Student: The target is Immunity protein 26: MHTTNYYNTFIEVSEDCPVFESEIPQQKGDNKSVALLQFEMISHNPYKYTSDEVLFNIYVLRNNLSPNQKEKEKFFSKGQACLRASPLGKRYGWGIHFDENGRMALYNLDSPEYQKLKGDISLTHLKAMRNKRR

The starting binder is: NMDDDDAEYLEFLIEFLIEYYIQRYIMVYLYRNGLVSEEQYQEYMAEINQDIEEAIEMIEFLLQSQ

Predicted starting complex, target first:
């Protein structure tokens, strides 16, 4: 079984993130984007959910499924996109901190809290996926 | 019936996959012609292949989350 979880990790925004301060993904139609669903679930529930829980919840919601163990096993039977590839860090300027239990919260790129986490040598540090290869 | 922002992100990821495959091909060419060291080649390929895999997985998530 695969997992998308990180532990004691700070995913910094991508090296070439196009914004200088975080942007909140906006709903433009009747359906919410993946970025908006990720933002809402994580930002409204700091340190409540793991990456696996957020991704499976979005999958279930968008496919109108009942969240059960059979569907969960099916979903994680192959590799799933880790939040390193999320638009949140790639394009929207959100850092993602994962605690020791893999539960996460979002941090605004231009905040003092972001800088504190970026400088915290006790964490594993990753960058969100680049927008372009060097 | 994909959300417009998801479609934009999908297009963005496809464009970046095309760029990543081109850069991977170029690195293979450089290595086979002795223009980069084994160490440079292995580090580059590990990094770019990870990015390719994660981009493909995000594309799949966008497509299967409809």
């Amino acid at each position: 079984m695969h997992t998308t979880n990180y532990y004691n990790t700070f995913i910094e925004v991508s090296e070439d993130c196009p914004v200088f301060e975080s942007e909140i993904p906006q709903q433009k139609g009747d359906n919410k984007s993946v970025a908006l669903l990720q933002f809402e679930m994580i930002s409204h529930n700091p340190y409540k959910y793991t990456s696996d829980e957020v991704l499976f919840n979005i999958y279930v919601l968008r496919n109108n499924l009942s969240p059960n163990q059979k569907e969960k096993e099916k979903f994680f039977s192959k590799g799933q996109a880790c939040l390193r590839a999320s638009p949140l860090g790639k394009r929207y300027g959100w850092g993602i901190h994962f605690d020791e239990n893999g539960r996460m919260a979002l941090y605004n790129l231009d905040s003092p809290e972001y800088q504190k986490l970026k400088g915290d040598i006790s964490l594993t540090h990753l960058k969100a996926m680049r927008n372009k290869r060097r | 019936n994909m959300d417009d922002d998801d479609a934009e992100y999908l297009e963005f990821l496809i464009e970046f996959l095309i760029e990543y495959y081109i850069q991977r091909y170029i690195m293979v060419y450089l290595y086979r012609n002795g223009l980069v060291s084994e160490e440079q080649y292995q580090e580059y390929m590990a990094e770019i292949n990870q990015d390719i895999e994660e981009a493909i997985e995000m594309i799949e998530f966008l497509l299967q989350s409809q």

Tutor: Every structure and outcome here is a computed prediction, with nothing measured.

Student: Binder Phe16 rests on target Asn131, and binder Ile48 grazes target Arg133. Would swapping the parent for the F16W, I48Q candidate improve our binder?

Tutor: No, a setback is predicted. Trp16 shifts to target Met129, and Gln48 has no steady partner. Either substitution could be responsible.

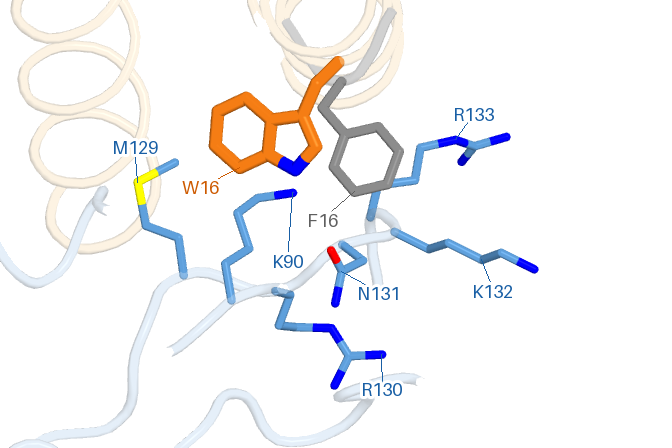
F16W near target Met129 and Asn131, with the old side chain gray, the new orange and target residues blue. Each close-up shows one of several predicted models, with close polar atoms joined by dashes; the discussion ignores those that don't recur across predictions.

Student: Binder Asp5 and Asp51 form salt bridges with target Lys28 and Arg84, respectively. Is D5Q with D51K likely to harm binding?

Tutor: Yes, severe harm is predicted, with no reliable bound arrangement. Both acids disappear, and Lys51 may repel target Arg84.

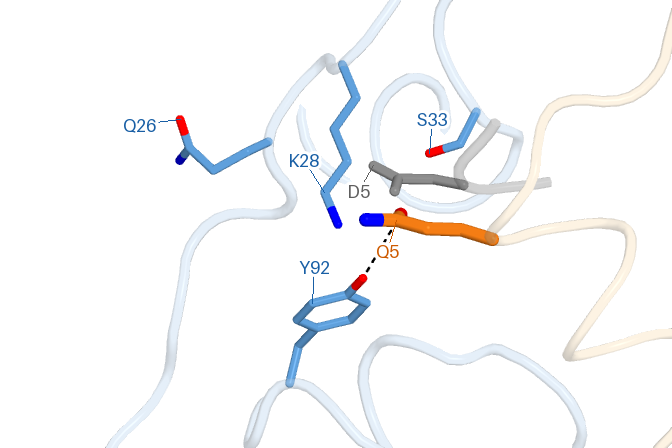
D5Q near target Lys28 and Ser33.

Student: D51A removes the partner of target Arg84, and L62E replaces a leucine lying against target Val34. Does this candidate weaken or strengthen association?

Tutor: It greatly weakens predicted association, leaving the binder's placement uncertain. Losing the bridge and putting charge against a hydrophobic side chain could both contribute.

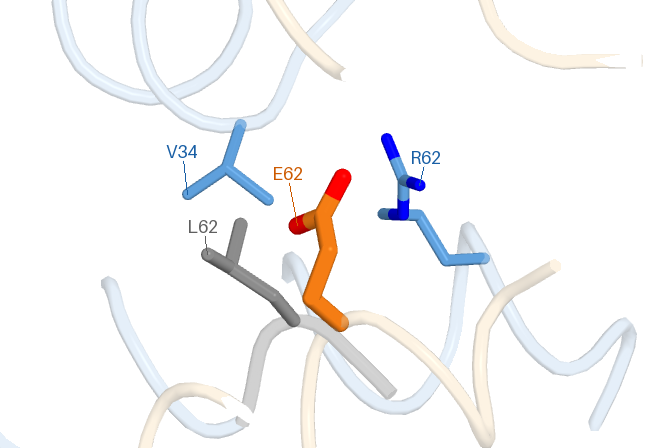
L62E near target Val34 and Arg62.

Student: Target Arg133 packs against binder Tyr20 and pairs with binder Glu47. If Y20F and E47A were made, would binding suffer?

Tutor: Yes, modelled binding suffers. Phe20 keeps the packing while Ala47 loses the salt bridge, so the missing acid is the likelier cause.

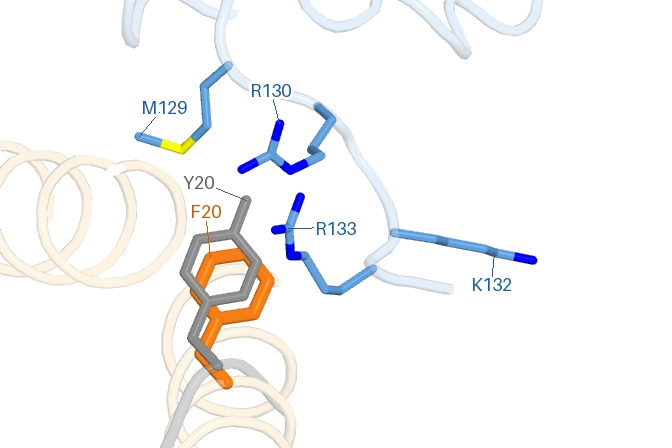
Y20F near target Arg133.

Student: Binder Glu8 bridges to target Arg91, and binder Glu57 lies along target Gly79, Gln80 and Ala81. What would you expect from E8P with E57K?

Tutor: Expect weaker binding. Lys57 still meets that loop, but Pro8 loses the bridge and may distort the binder's first helix.

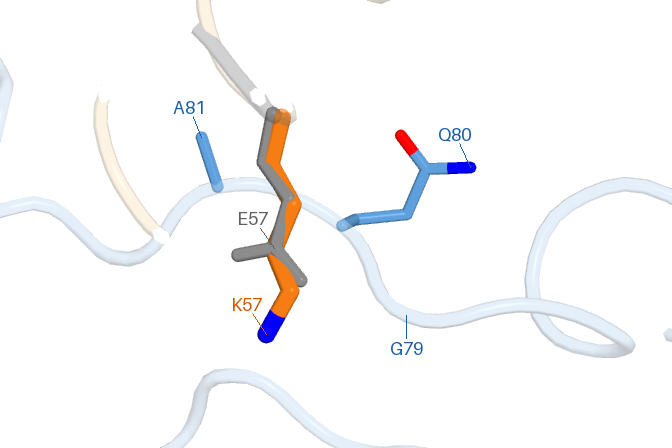
E57K beside target Gly79, Gln80 and Ala81.

Student: Binder Gln50 only brushes target Arg84. Which direction does binding move with Q50E?

Tutor: Downward, in the prediction. Glu50 remains peripheral, while binder Glu54 loses its bridge to target Arg84. Another acid may unsettle this already acidic stretch.

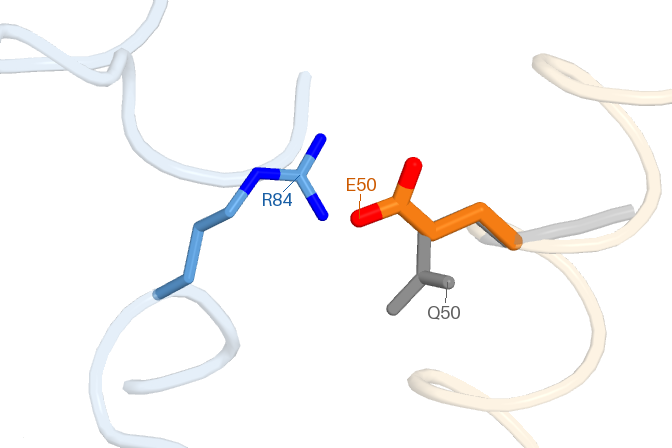
Q50E near target Arg84.

Student: Binder Glu47 pairs with target Arg133, which binder Ile48 scarcely reaches. Would the E47Q, I48V candidate improve on the parent?

Tutor: No, it is a predicted setback. Gln47 merely grazes target Arg84, and Val48 makes no lasting contact. Both candidates lacking Glu47 fare worse, suggesting its charge matters, though neither isolates it.

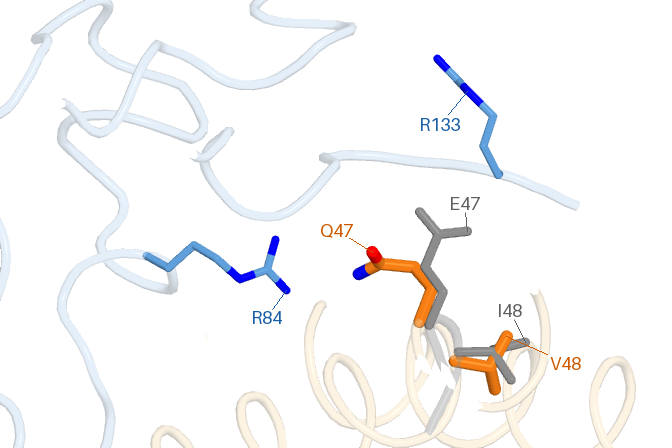
E47Q and I48V near target Arg84 and Arg133.

Student: Binder Asp3 touches target Ser33, and binder Glu54 bridges to target Arg84. Is D3I with E54R likely to be harmful?

Tutor: Yes, harm is expected. Ile3 adds contact with target Asn31, and Arg54 with target Cys82. However, Arg54 also brings positive charge close to target Arg84, a plausible penalty.

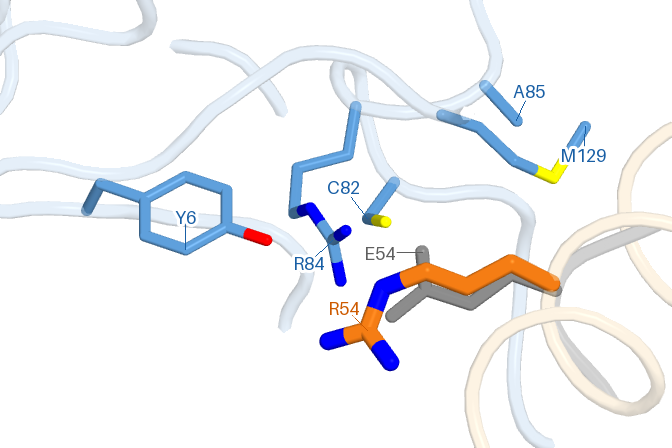
E54R near target Cys82 and Arg84.

Student: Binder Phe12 contacts target Arg91 and Asn131, while binder Glu57 lines the target's Gly79 to Ala81 loop. Does F12G with E57W weaken or strengthen association?

Tutor: It strengthens computed association, and this candidate becomes the parent. Gly12 loses those contacts, while Trp57 stays on the loop, where its broad ring may cover the small residues better. Binder Glu54 also trades target Arg84 for the backbone of target Cys82. Neither substitution can take sole credit.

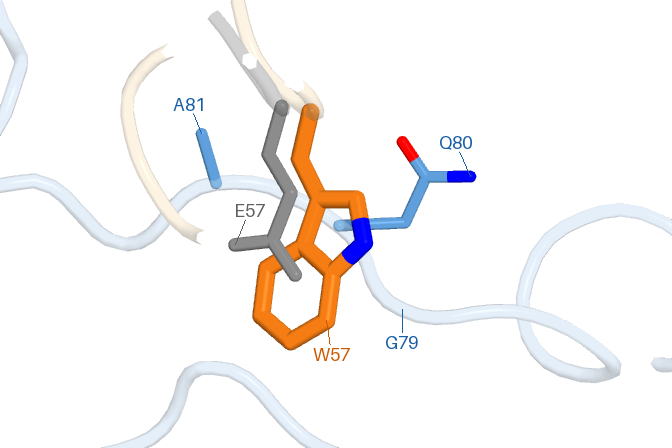
E57W beside target Gly79, Gln80 and Ala81.

Student: Binder Phe61 nestles among target Val34, Ile58, Tyr59 and Phe75, and binder Leu62 touches the same valine. Would binding suffer with F61I and L62N?

Tutor: Yes, predicted binding suffers badly, and no convincing complex emerges. Removing the ring and making its neighbour polar probably leaves this hydrophobic patch poorly filled.

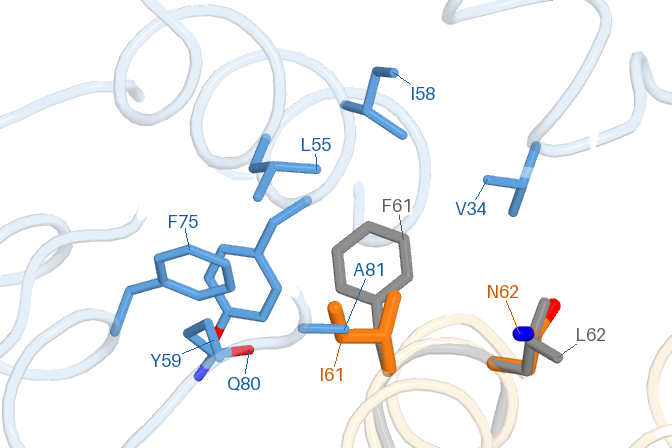
F61I and L62N near target Val34, Ile58 and Phe75.

Student: Binder Gln64 leans on target Tyr59, and binder Ser65 hydrogen-bonds to target Arg62. What would you expect from Q64M with S65V?

Tutor: Expect stronger binding, and both substitutions carry forward. Met64 contacts target Tyr59 and Phe75, while Val65 meets target Ile58, Tyr59 and Arg62. Wider hydrophobic coverage apparently outweighs a lost bridge between binder Asp6 and target Arg62.

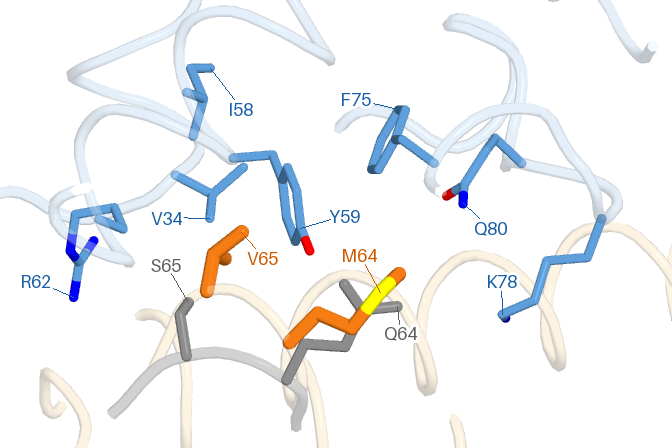
Q64M and S65V near target Ile58, Tyr59, Arg62 and Phe75.

Student: Binder Tyr9 lies against target Pro87, Lys90 and Arg91, hydrogen-bonding to that lysine and the target's Ala85 backbone. Which way does Y9W move binding?

Tutor: Predicted binding moves downward. Trp9 touches target Val34 and Pro87 but makes neither hydrogen bond, suggesting that a larger ring cannot replace tyrosine's hydroxyl.

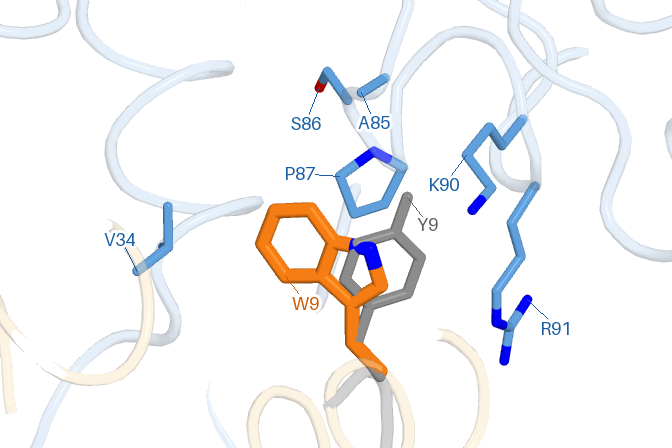
Y9W near target Val34, Ala85, Pro87 and Lys90.

Student: Binder Glu54 contacts target Cys82 and Met129, hydrogen-bonding to the cysteine's backbone. Would swapping the parent for the E54Q candidate help?

Tutor: Yes, an improvement is predicted, making this the new parent. Gln54 keeps the same contacts, so they don't explain the gain. Perhaps a neutral amide is easier to bury than an acid that no longer has a salt bridge.

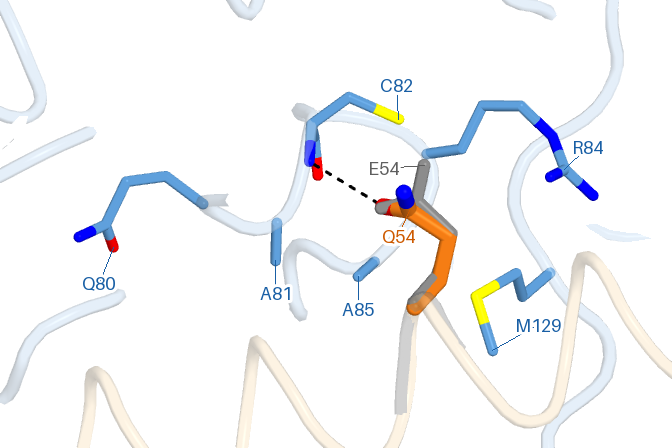
E54Q near target Cys82, Arg84 and Met129.

Student: Binder Ile56 has no steady target contact, while binder Met58 covers target Ala81 and Ala85. Is I56L with M58A likely to be harmful?

Tutor: No, it is predicted to be neutral, so the parent stays. Leu56 remains unengaged, and Ala58 hardly reaches either alanine. The methionine's packing seems dispensable.

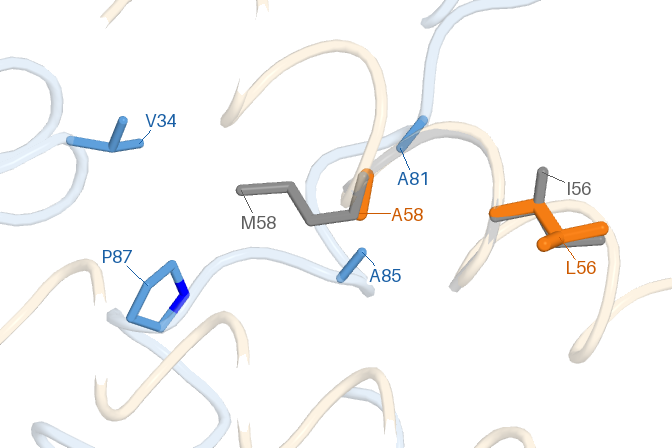
M58A and I56L, with target Ala81 and Ala85.

Student: Binder Asp3 sits against target Ser33, and binder Met58 against those two alanines. Does D3P with M58A weaken or strengthen association?

Tutor: Neither, as modelled, and the parent is kept. Pro3 touches target Asn31 and Ser33, while Ala58 again makes little contact. Position 3 lies in a loop, which probably accommodates proline more readily than a helix would.

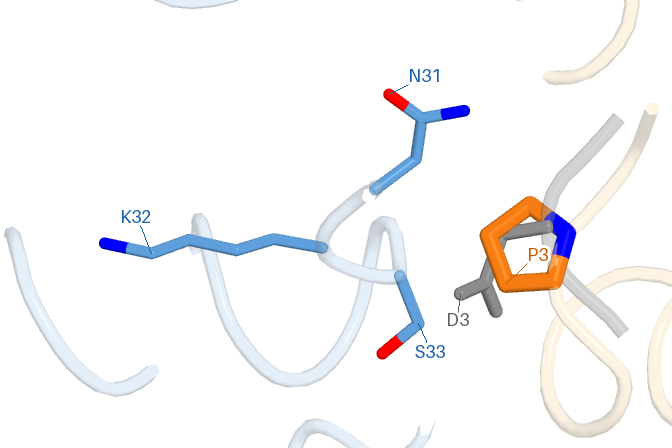
D3P near target Asn31 and Ser33.

Student: Binder Arg32 has no regular target partner, and binder Met64 contacts target Tyr59 and Phe75. If R32K and M64E were made, would binding suffer?

Tutor: No, predicted binding holds steady, and the parent remains. Lys32 stays unengaged. Glu64 gives up the packing but bridges to target Lys78 in place of binder Glu60, so gains and losses may cancel.

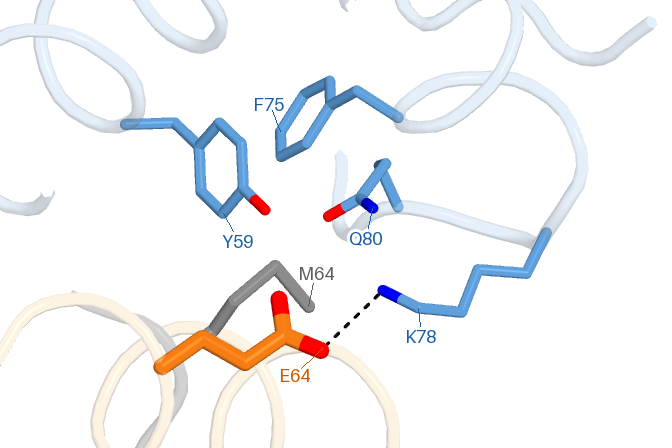
M64E near target Tyr59, Phe75 and Lys78.

Student: In the parent carrying Gln54, Tyr9 still hydrogen-bonds to target Ala85 and Lys90. What would you expect from Y9W here?

Tutor: Expect weaker binding again. Trp9 retains only its contact with target Pro87, reinforcing the inference that the hydrogen bonds matter.

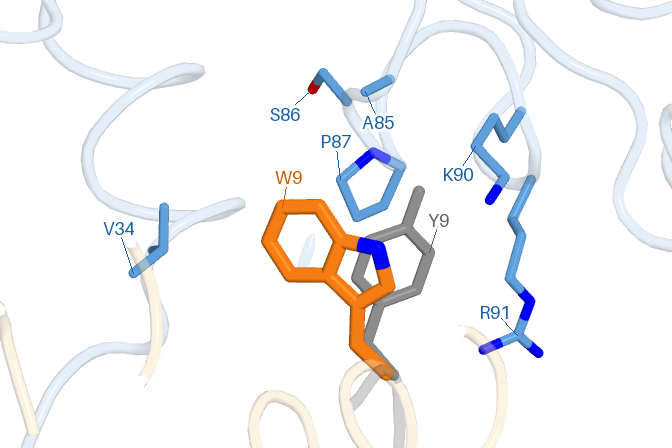
Y9W near target Ala85, Pro87 and Lys90.

Student: Binder Tyr9 makes those hydrogen bonds, and binder Phe61 sits among target Val34, Leu55, Ile58 and Phe75. Where does binding go with Y9W plus F61W?

Tutor: Sharply downward, by prediction. Trp9 again lacks both bonds, while Trp61 keeps its neighbours and hydrogen-bonds to the target's Leu55 backbone. The drop exceeds that of Y9W alone, implicating F61W in this pairing. Its bulk may shift the binder, since contacts with target Lys78, Met129 and Arg133 are lost elsewhere.

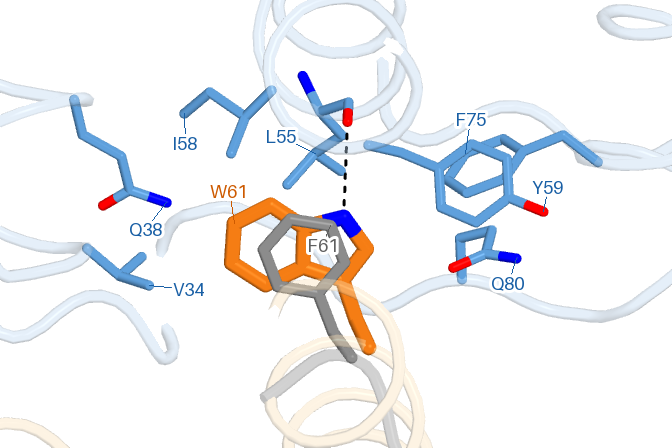
F61W among target Val34, Leu55, Ile58 and Phe75.

Student: Which design is best overall?

Tutor: The one carrying F12G, E54Q, E57W, Q64M and S65V is predicted to be far better than the start, with a confidently modelled interface. Its sequence is: NMDDDDAEYLEGLIEFLIEYYIQRYIMVYLYRNGLVSEEQYQEYMAEINQDIEQAIWMIEFLLMVQ

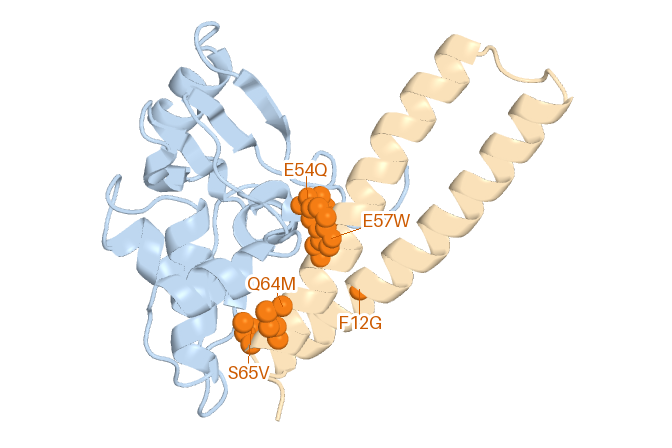
The final complex, with the target pale blue, the binder pale orange and side chains differing from the start as orange spheres.

Student: What does this target want from a binder?

Tutor: The predictions favor a hydrophobic end to the binder's second helix, with Phe61, Leu62, Met64 and Val65 covering target Val34, Leu55, Ile58, Tyr59 and Phe75. They also favor binder Tyr9 and neutral Gln54, both hydrogen-bonded to target backbone, and Trp57 along the target's Gly79 to Ala81 loop, though it is assessed only alongside Gly12. Acids at binder positions 47 and 51 appear useful, finally pairing with target Arg134 and Arg84. Binder positions 3, 58 and 64 seem more tolerant.

The predictions disfavor tryptophan at binder position 9 and an extra acid at 50. On the less certain evidence of paired substitutions, they also argue against resizing Phe61, making position 62 polar, putting proline at 8, or placing positive charge near target Arg84.